# Mutational analysis of a nanobody designed against Gfh1

The target was the transcription inhibitor protein Gfh1 from Peptostreptococcaceae incertae sedis.

Target sequence: MISRDINNIDPEALIISILEEHMRNRIVTGCNVLLHDYKYDEQISYHIVDSHKADILENKISEVSPLGKALIGRKCGDEIEIDAPDGKEKYKILSWSR

Starting nanobody, numbered sequentially along the chain: EVQLVESGGGLVQAGGSLRLSCAASGSISGGRRRRWYRQAPGKQRELVASIGPGGRTLYVDSVKGRFTISRDNAENTLYLQMNSLKPEDTAVYYCWDQDPANPRDTYWGQGTQVTVSS

A model of the two together, with the target as the first chain:
């Protein structure tokens, strides 16, 4: 029986729990992400989906699109830049949810 | 694929008004970047107004207070209301559309002529 007393924490289980929390604190496919668009000084939300489910009409972006790729693995507070024909487009990640 | 068709251009007296429309066909977009550009004879194409995915608008100084960009996502149509028109507004006006997720995917309309007589 595994003890639930905090004073008897298995060190390996603690390390695994920390790593799992780290992975859960990063954006992955399936997340809804709220961004600040610096060019327009506005907030916009996107849902990152598999490439065959992309639909910009419903703000569903492909995980392999330039913006989708730039968001995967990021966390709140990160800033990203995307190359565009008329210069770089900058965003700040404000929040996200699974 | 997005196809853009402008309309509403024409000849108008200085001080007059016109409303340009840009109907988009193919994929309908609520989260796209939309812009109006214009090109006067002998000049380079220039930005006039833009509207971001969330609806924030930007204008060049020469049209601020006179032009209003707007959109109707239900009809997938972009508008440019042009008031207090001046002869220097004479140009071919183009609408422009971009997918923010794929910024190199941009689309242009064929253009609509606006002529402002003095």
């Amino acid at each position: 029986m595994i003890s639930r007393d905090i004073n008897n924490i298995d060190p390996e289980a603690l390390i695994i729990s920390i790593l799992e929390e780290h992975m859960r604190n990063r954006i992955v496919t399936g997340c809804n992400v709220l961004l600040h668009d610096y060019k327009y000084d506005e907030q916009i939300s996107y849902h990152i989906v598999d490439s065959h489910k992309a639909d910009i009409l419903e703000n569903k972006i492909s995980e392999v699109s330039p913006l989708g790729k730039a968001l995967i693995g990021r966390k709140c507070g990160d800033e990203i830049e995307i190359d565009a024909p008329d210069g770089k487009e900058k965003y700040k990640i404000l929040s996200w949810s699974r | 694929e997005v196809q853009l068709v402008e309309s509403g251009g024409g000849l108008v007296q200085a001080g007059g008004s016109l409303r340009l429309s840009c109907a988009a066909s193919g994929s309908i977009s609520g989260g796209r970047r939309r812009r109006w550009y214009r090109q006067a004879p002998g000049k380079q194409r220039e930005l006039v107004a833009s509207i971001g995915p969330g609806g924030r608008t930007l204008y060049v100084d020469s049209v601020k207070g006179r032009f209003t960009i707007s959109r109707d996502n239900a009809e997938n149509t972009l508008y440019l209301q042009m008031n207090s028109l001046k002869p220097e507004d004479t140009a071919v006006y183009y609408c422009w559309d971009q997918d923010p997720a794929n910024p190199r995917d941009t689309y242009w309309g064929q253009g609509t002529q606006v002529t402002v007589s003095s």

All structures and effects described here are model predictions, untested by experiment.

## 1. Gly54 to Glu and Gly55 to Ala

With Gly54 changed to Glu and Gly55 to Ala, the binder's predicted affinity fell. Both CDR2 glycines had made backbone hydrogen bonds to target Glu42, and the mutant could not be placed reliably. Side chains may have strained this turn, or the new acid may have repelled Glu42.

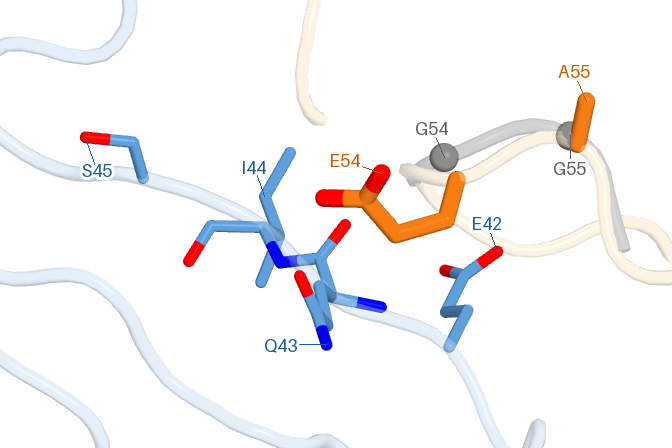
Gly54 to Glu and Gly55 to Ala on the parent's pose near target Glu42, with old side chains gray, new ones orange and target residues blue. Each close-up shows one of several predicted models, with close polar atoms joined by dashes; some don't hold up in repeat predictions, and the text doesn't count them.

## 2. Arg33 to Leu

As a result of mutating Arg33 to Leu, predicted affinity decreased. This CDR1 arginine had formed salt bridges with target Asp37 and Glu89, hydrogen-bonded to Tyr91 and lain against Tyr40. Leucine can supply none of the polar bonds, which probably explains why no dependable pose emerged.

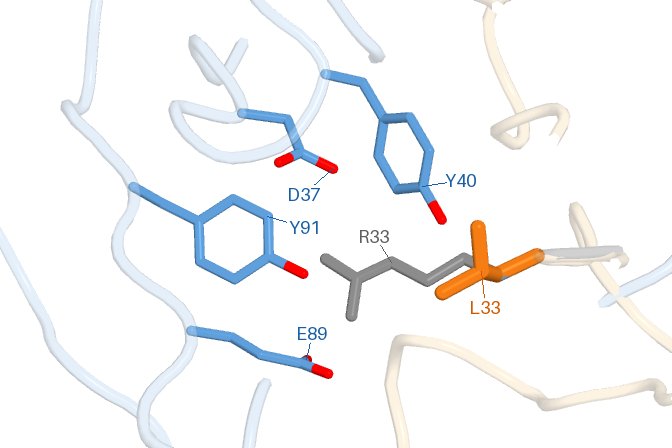
Arg33 to Leu on the parent's pose, with target Asp37, Tyr40, Glu89 and Tyr91.

## 3. Arg33 to Gly and Arg35 to His

Our model estimated that changing Arg33 to Gly and Arg35 to His diminished binding. Binder Arg35, although close to the like-charged target Lys39, had paired with target Asp86. Glycine and a mostly neutral histidine presumably left the target's acids without partners, and the mutant's placement was uncertain.

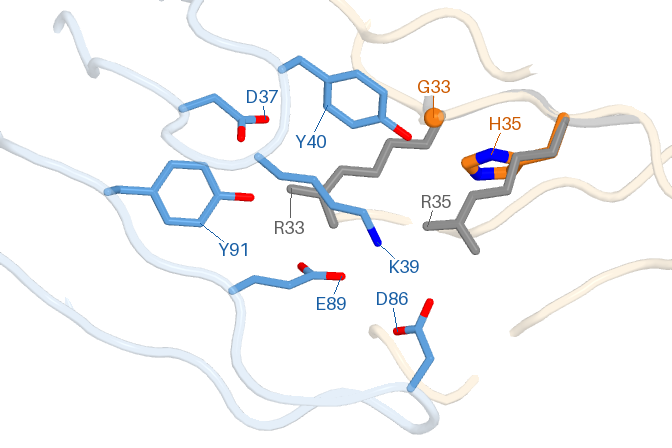
Arg33 to Gly and Arg35 to His on the parent's pose, with target Asp37, Asp86 and Glu89.

## 4. Gly31 to Glu and Pro53 to Glu

When the binder carried Gly31 to Glu and Pro53 to Glu, its computed affinity fell. Gly31 had grazed target Ile56 and Asn59, while Pro53 had rested on target Tyr40 and Ile44. No trustworthy complex resulted, perhaps because carboxylates suited neither these nonpolar groups nor the acids nearby.

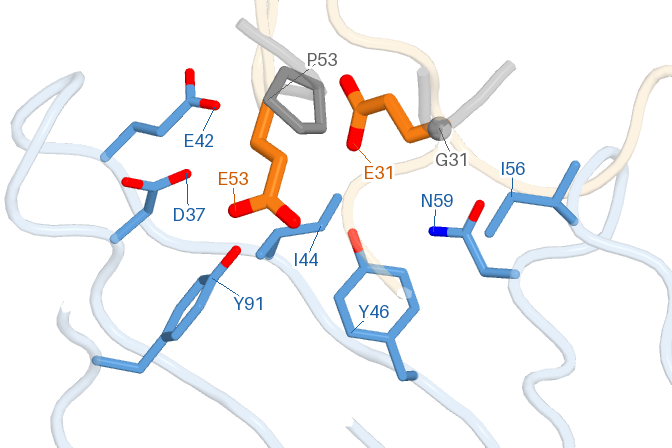
Gly31 to Glu and Pro53 to Glu on the parent's pose, with target Glu42, Ile44 and Ile56.

## 5. Gly30 to Thr and Pro100 to His

Following mutation of Gly30 to Thr and Pro100 to His, predicted affinity decreased. Gly30 had only skimmed target Ile56 and Leu57, and Pro100 target Tyr46, Leu67 and Tyr91. Such faint contacts did not explain the loss of a well-defined pose, though loop shape may have changed.

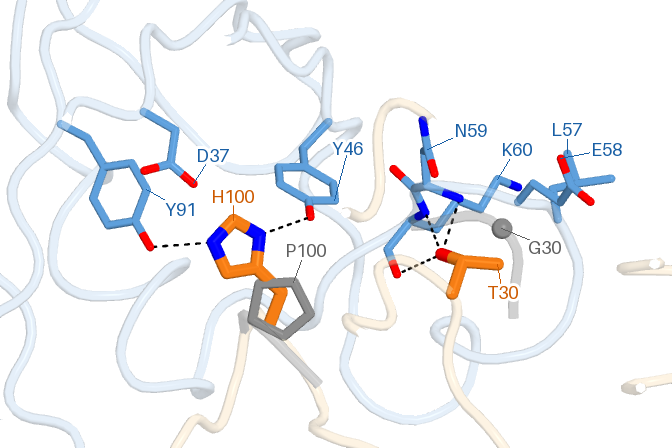
Gly30 to Thr and Pro100 to His, with target Tyr46, Leu57 and Tyr91.

## 6. Arg33 to Val

The model estimated that Arg33 to Val weakened binding. Like leucine, valine gave no reliable pose. Together, the two single mutants suggested that nonpolar bulk could not replace arginine's charged bonds to target Asp37 and Glu89.

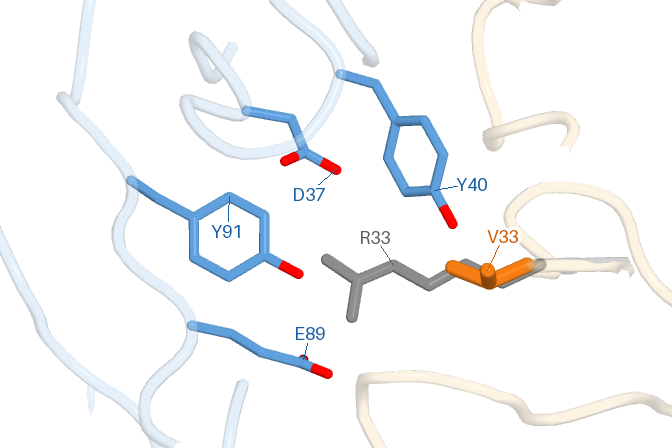
Arg33 to Val on the parent's pose, with target Asp37, Glu89 and Tyr91.

## 7. Gly52 to Asp

With Gly52 changed to Asp, the binder's affinity was predicted to fall. This CDR2 glycine had sat at the edge of contact with target Tyr40 and Glu42. The mutant's position was unresolved, but aspartate could have crowded the ring or repelled the glutamate.

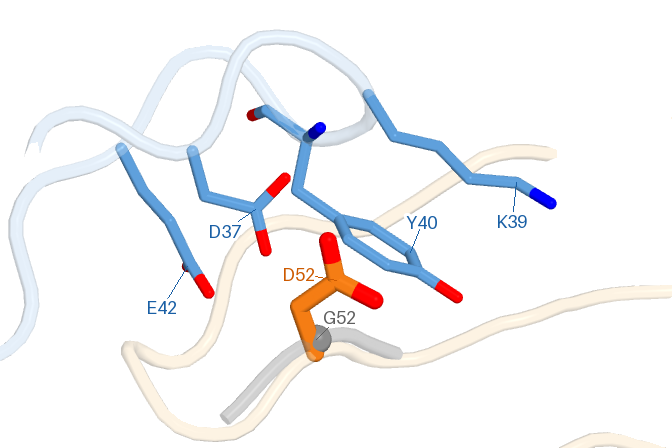
Gly52 to Asp on the parent's pose, with target Tyr40 and Glu42.

## 8. Leu58 to Ile

As a result of mutating Leu58 to Ile, predicted affinity increased, and this mutant became the parent. Both isomers packed against target Tyr40 from CDR2, so the contacts did not explain the gain. The β-branched isoleucine may have fitted the ring better or steadied the binder's backbone.

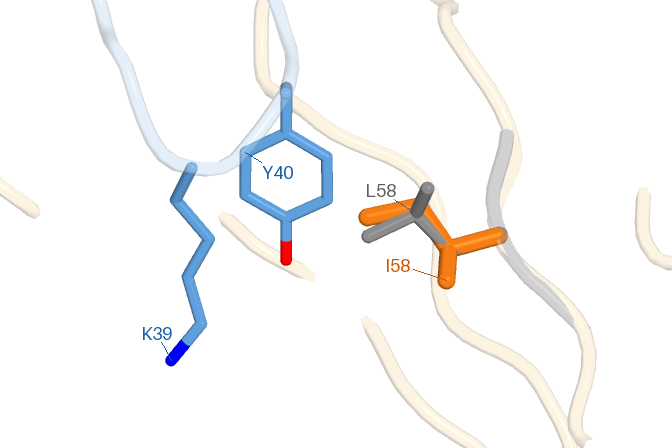
Leu58 to Ile, with target Lys39 and Tyr40.

## 9. Asp99 to Tyr

Our model estimated that Asp99 to Tyr greatly diminished binding. In this parent, the CDR3 aspartate only brushed target Ile56, too little to account for the mutant's lack of a credible pose. A bulky ring may have disturbed the loop.

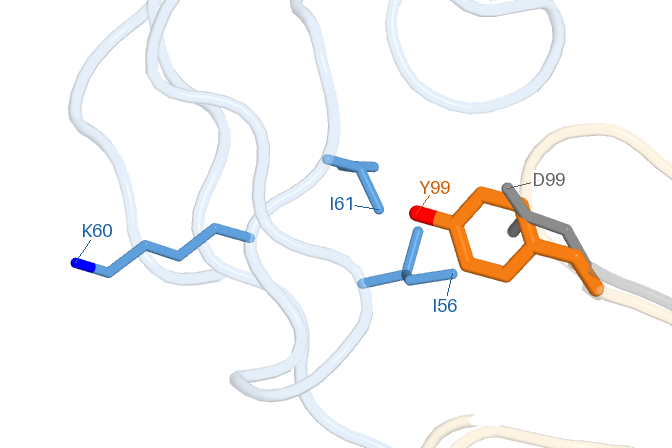
Asp99 to Tyr, with target Ile56, Lys60 and Ile61.

## 10. Arg56 to Gln and Ile58 to Tyr

When the binder carried Arg56 to Gln and Ile58 to Tyr, its predicted affinity fell sharply. Arg56 had lain along target Tyr40, Asp41 and Glu42, forming a salt bridge with Asp41 and hydrogen bonds involving the backbone. Glutamine removed the charge, while tyrosine may have been too large for Ile58's place against target Tyr40. Without a reliable pose or single mutants, these causes could not be separated.

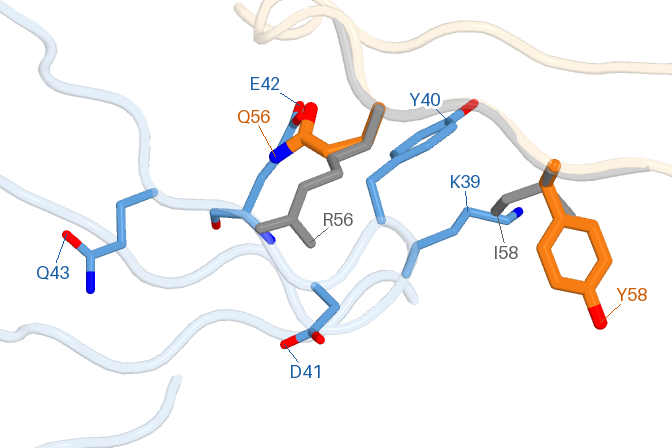
Arg56 to Gln and Ile58 to Tyr on the parent's pose, with target Tyr40, Asp41 and Glu42.

## 11. Asp99 to Glu and Arg104 to Glu

After mutation of Asp99 to Glu and Arg104 to Glu, computed affinity decreased steeply. Asp99 had been marginally in contact with target Ile56, and Arg104 with target Asp83 and Pro85. The complex became ill-defined, possibly through charge reversal near Asp83 or another disturbance at binder position 99.

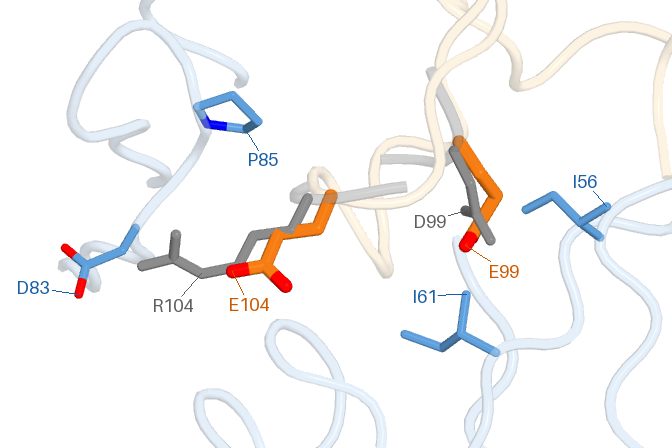
Asp99 to Glu and Arg104 to Glu, with target Ile56, Asp83 and Pro85.

## 12. Gly31 to Arg and Pro103 to Ile

The model estimated that Gly31 to Arg with Pro103 to Ile severely weakened binding. Pro103 of CDR3 had nestled against target Pro66, Ile82 and Ala84, whereas Gly31 made only glancing contacts. Isoleucine kept the nonpolar character but not the ring, and arginine added bulk to CDR1. Either could have left the pose uncertain.

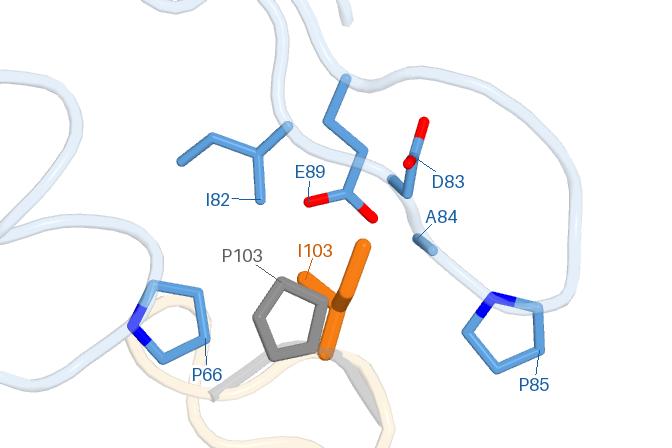
Pro103 to Ile on the parent's pose, with target Pro66, Ile82 and Ala84.

## 13. Pro103 to Tyr

With Pro103 changed to Tyr, the binder's predicted affinity fell heavily. No convincing pose was found, this time after a single mutation. The nonpolar patch around target Ile82 and Ala84 seemed to favor proline's compact shape, its restraint on the loop, or both.

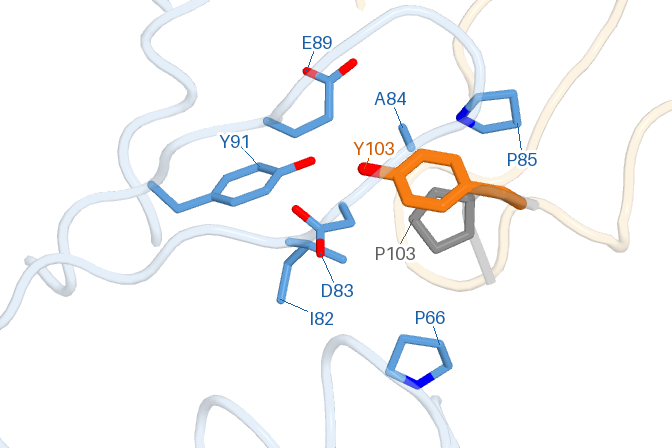
Pro103 to Tyr, with target Pro66, Ile82 and Ala84.

## 14. Pro53 to Val and Asn102 to Asp

As a result of mutating Pro53 to Val and Asn102 to Asp, predicted affinity increased greatly, and both mutations were carried forward. Val53 kept the contact with target Ile44 and gained a backbone hydrogen bond to target Glu42, plausibly because valine has the amide hydrogen that proline lacks. Asp102 settled against target Pro66, which Asn102 had only grazed. Binder Pro103 meanwhile lost its packing with that proline, as did binder Ser27 with target Leu57. Neither mutation was examined alone.

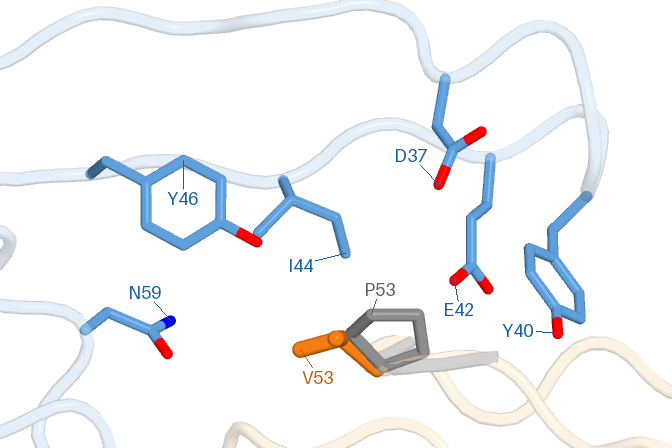
Pro53 to Val, with target Tyr40, Glu42 and Ile44.

## 15. Arg104 to Gln

Our model estimated that Arg104 to Gln left binding essentially unchanged, and the parent was retained. Glutamine rested on target Pro85, whereas arginine had merely skirted it and target Pro66. The positive charge thus appeared dispensable.

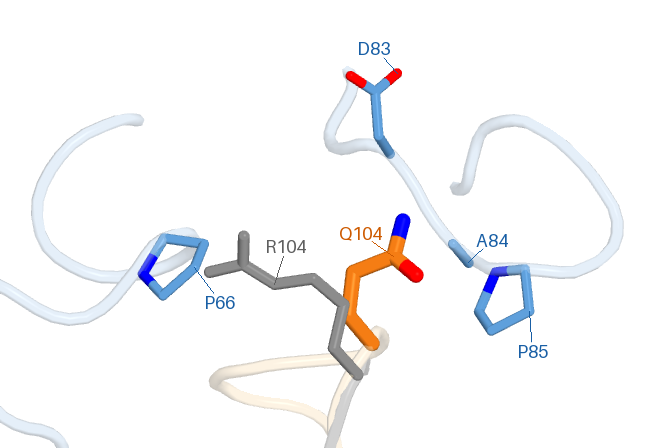
Arg104 to Gln, with target Pro66 and Pro85.

## 16. Arg56 to Pro and Arg104 to Tyr

When the binder carried Arg56 to Pro and Arg104 to Tyr, its predicted affinity rose, making this the new parent. Tyr104 spread across target Asp83, Ala84 and Pro85 and hydrogen-bonded to the backbone of Ala84, far exceeding arginine's light contact. Pro56 still packed against target Glu42, but arginine's salt bridge, hydrogen bonds and contact with target Tyr40 disappeared, along with binder Gly55's bond to Glu42. The tyrosine may have outweighed these losses, although proline could also have helped by stiffening CDR2.

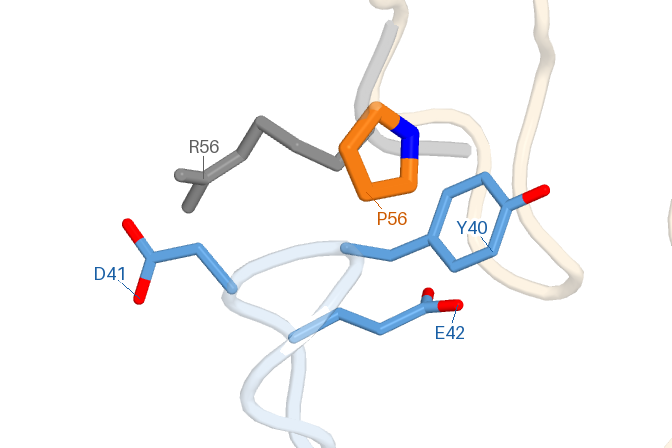
Arg56 to Pro, with target Tyr40, Asp41 and Glu42.

## 17. Ser27 to Gly and Tyr104 to Val

Following mutation of Ser27 to Gly and Tyr104 to Val, predicted affinity decreased sharply. Gly27 lost serine's faint contact with target Leu57. Val104 reached only target Pro85, giving up Asp83 and Ala84 and the hydrogen bond. That loss was the likelier cause, though a more flexible CDR1 could have contributed.

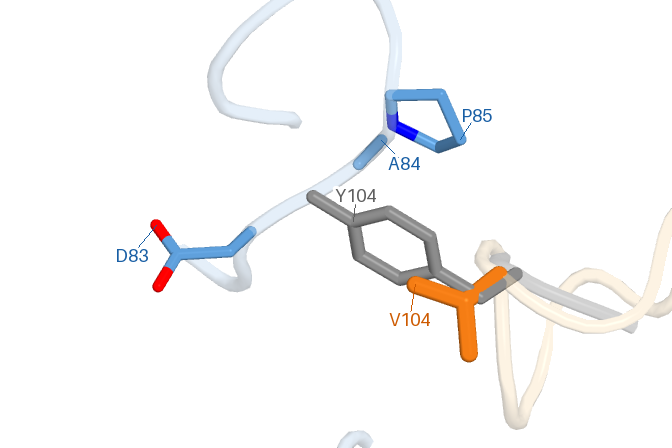
Tyr104 to Val, with target Asp83, Ala84 and Pro85.

## 18. Asp102 to Asn and Tyr104 to Gly

The model estimated that Asp102 to Asn with Tyr104 to Gly greatly diminished binding. Asn102 loosened from target Pro66, and Gly104 scarcely reached target Pro85. Binder Arg32 and Pro100 also lost their packing against target Ile56, suggesting that the disturbance spread beyond the two sites.

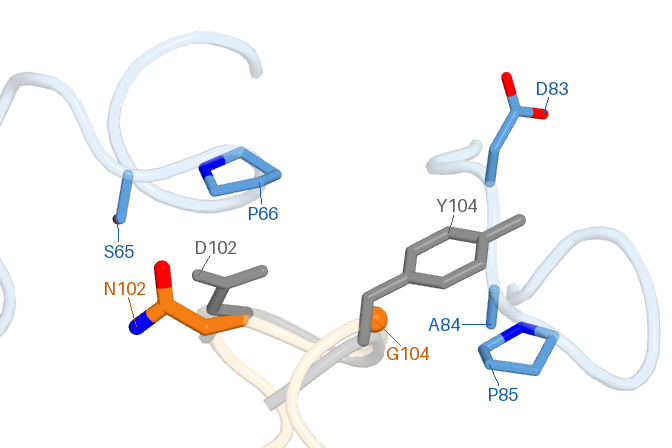
Asp102 to Asn and Tyr104 to Gly, with target Pro66, Ala84 and Pro85.

## 19. Arg35 to Gln and Val53 to Ala

With Arg35 changed to Gln and Val53 to Ala, the binder's predicted affinity fell steeply. Gln35 preserved a hydrogen bond to target Tyr40 and removed the like charge near target Lys39, but forfeited the salt bridge with Asp86. Ala53 held neither target Ile44 nor Glu42. Since alanine also has an amide hydrogen, valine's bulk probably helped to position that backbone bond.

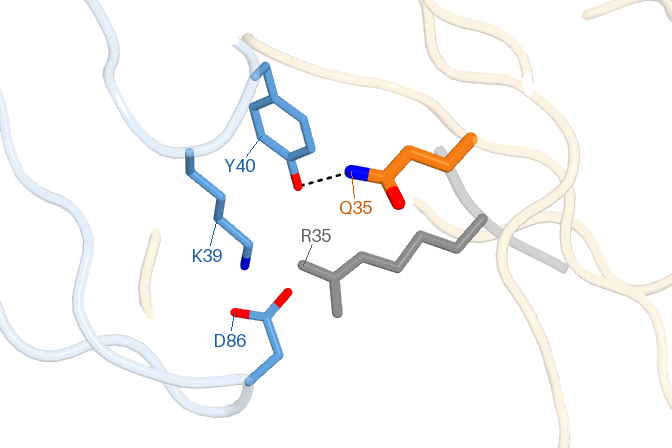
Arg35 to Gln, with target Lys39, Tyr40 and Asp86.

## The resulting design and the target's preferences

The best design was mutant 16, carrying Val53, Pro56, Ile58, Asp102 and Tyr104. It was predicted to bind far better than the starting nanobody, with a confidently modelled interface.

Final sequence: EVQLVESGGGLVQAGGSLRLSCAASGSISGGRRRRWYRQAPGKQRELVASIGVGGPTIYVDSVKGRFTISRDNAENTLYLQMNSLKPEDTAVYYCWDQDPADPYDTYWGQGTQVTVSS

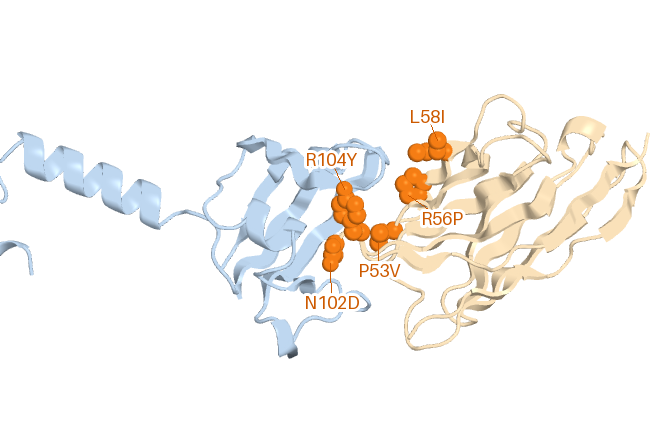
The final complex, with the target pale blue, the binder pale orange and side chains that differ from the start as orange spheres.

In CDR1, the predictions favored arginine at binder position 33, bridging target Asp37 and Glu89, and less conclusively at 35, facing target Asp86. In CDR2, they favored medium-sized branched side chains, with Ile58 against target Tyr40 and Val53 against target Ile44, alongside backbone hydrogen bonds from Val53 and Gly54 to target Glu42. A salt bridge from binder position 56 was not required.

In CDR3, the favored arrangement placed Ala101 backbone to backbone with target Leu67, Asp102 against target Pro66, compact Pro103 against target Ile82 and Ala84, and a broad tyrosine at 104 across the target's Asp83 to Pro85 stretch. The support for binder Val53, Pro56, Asp102 and Tyr104 came only from double mutants.

The predictions argued against nonpolar residues at binder position 33, aspartate at 52 and tyrosine at 99 or 103. Paired mutations also cautioned against acids at 53 or 54, replacing the CDR1 glycines and shrinking the side chains at 53 or 104.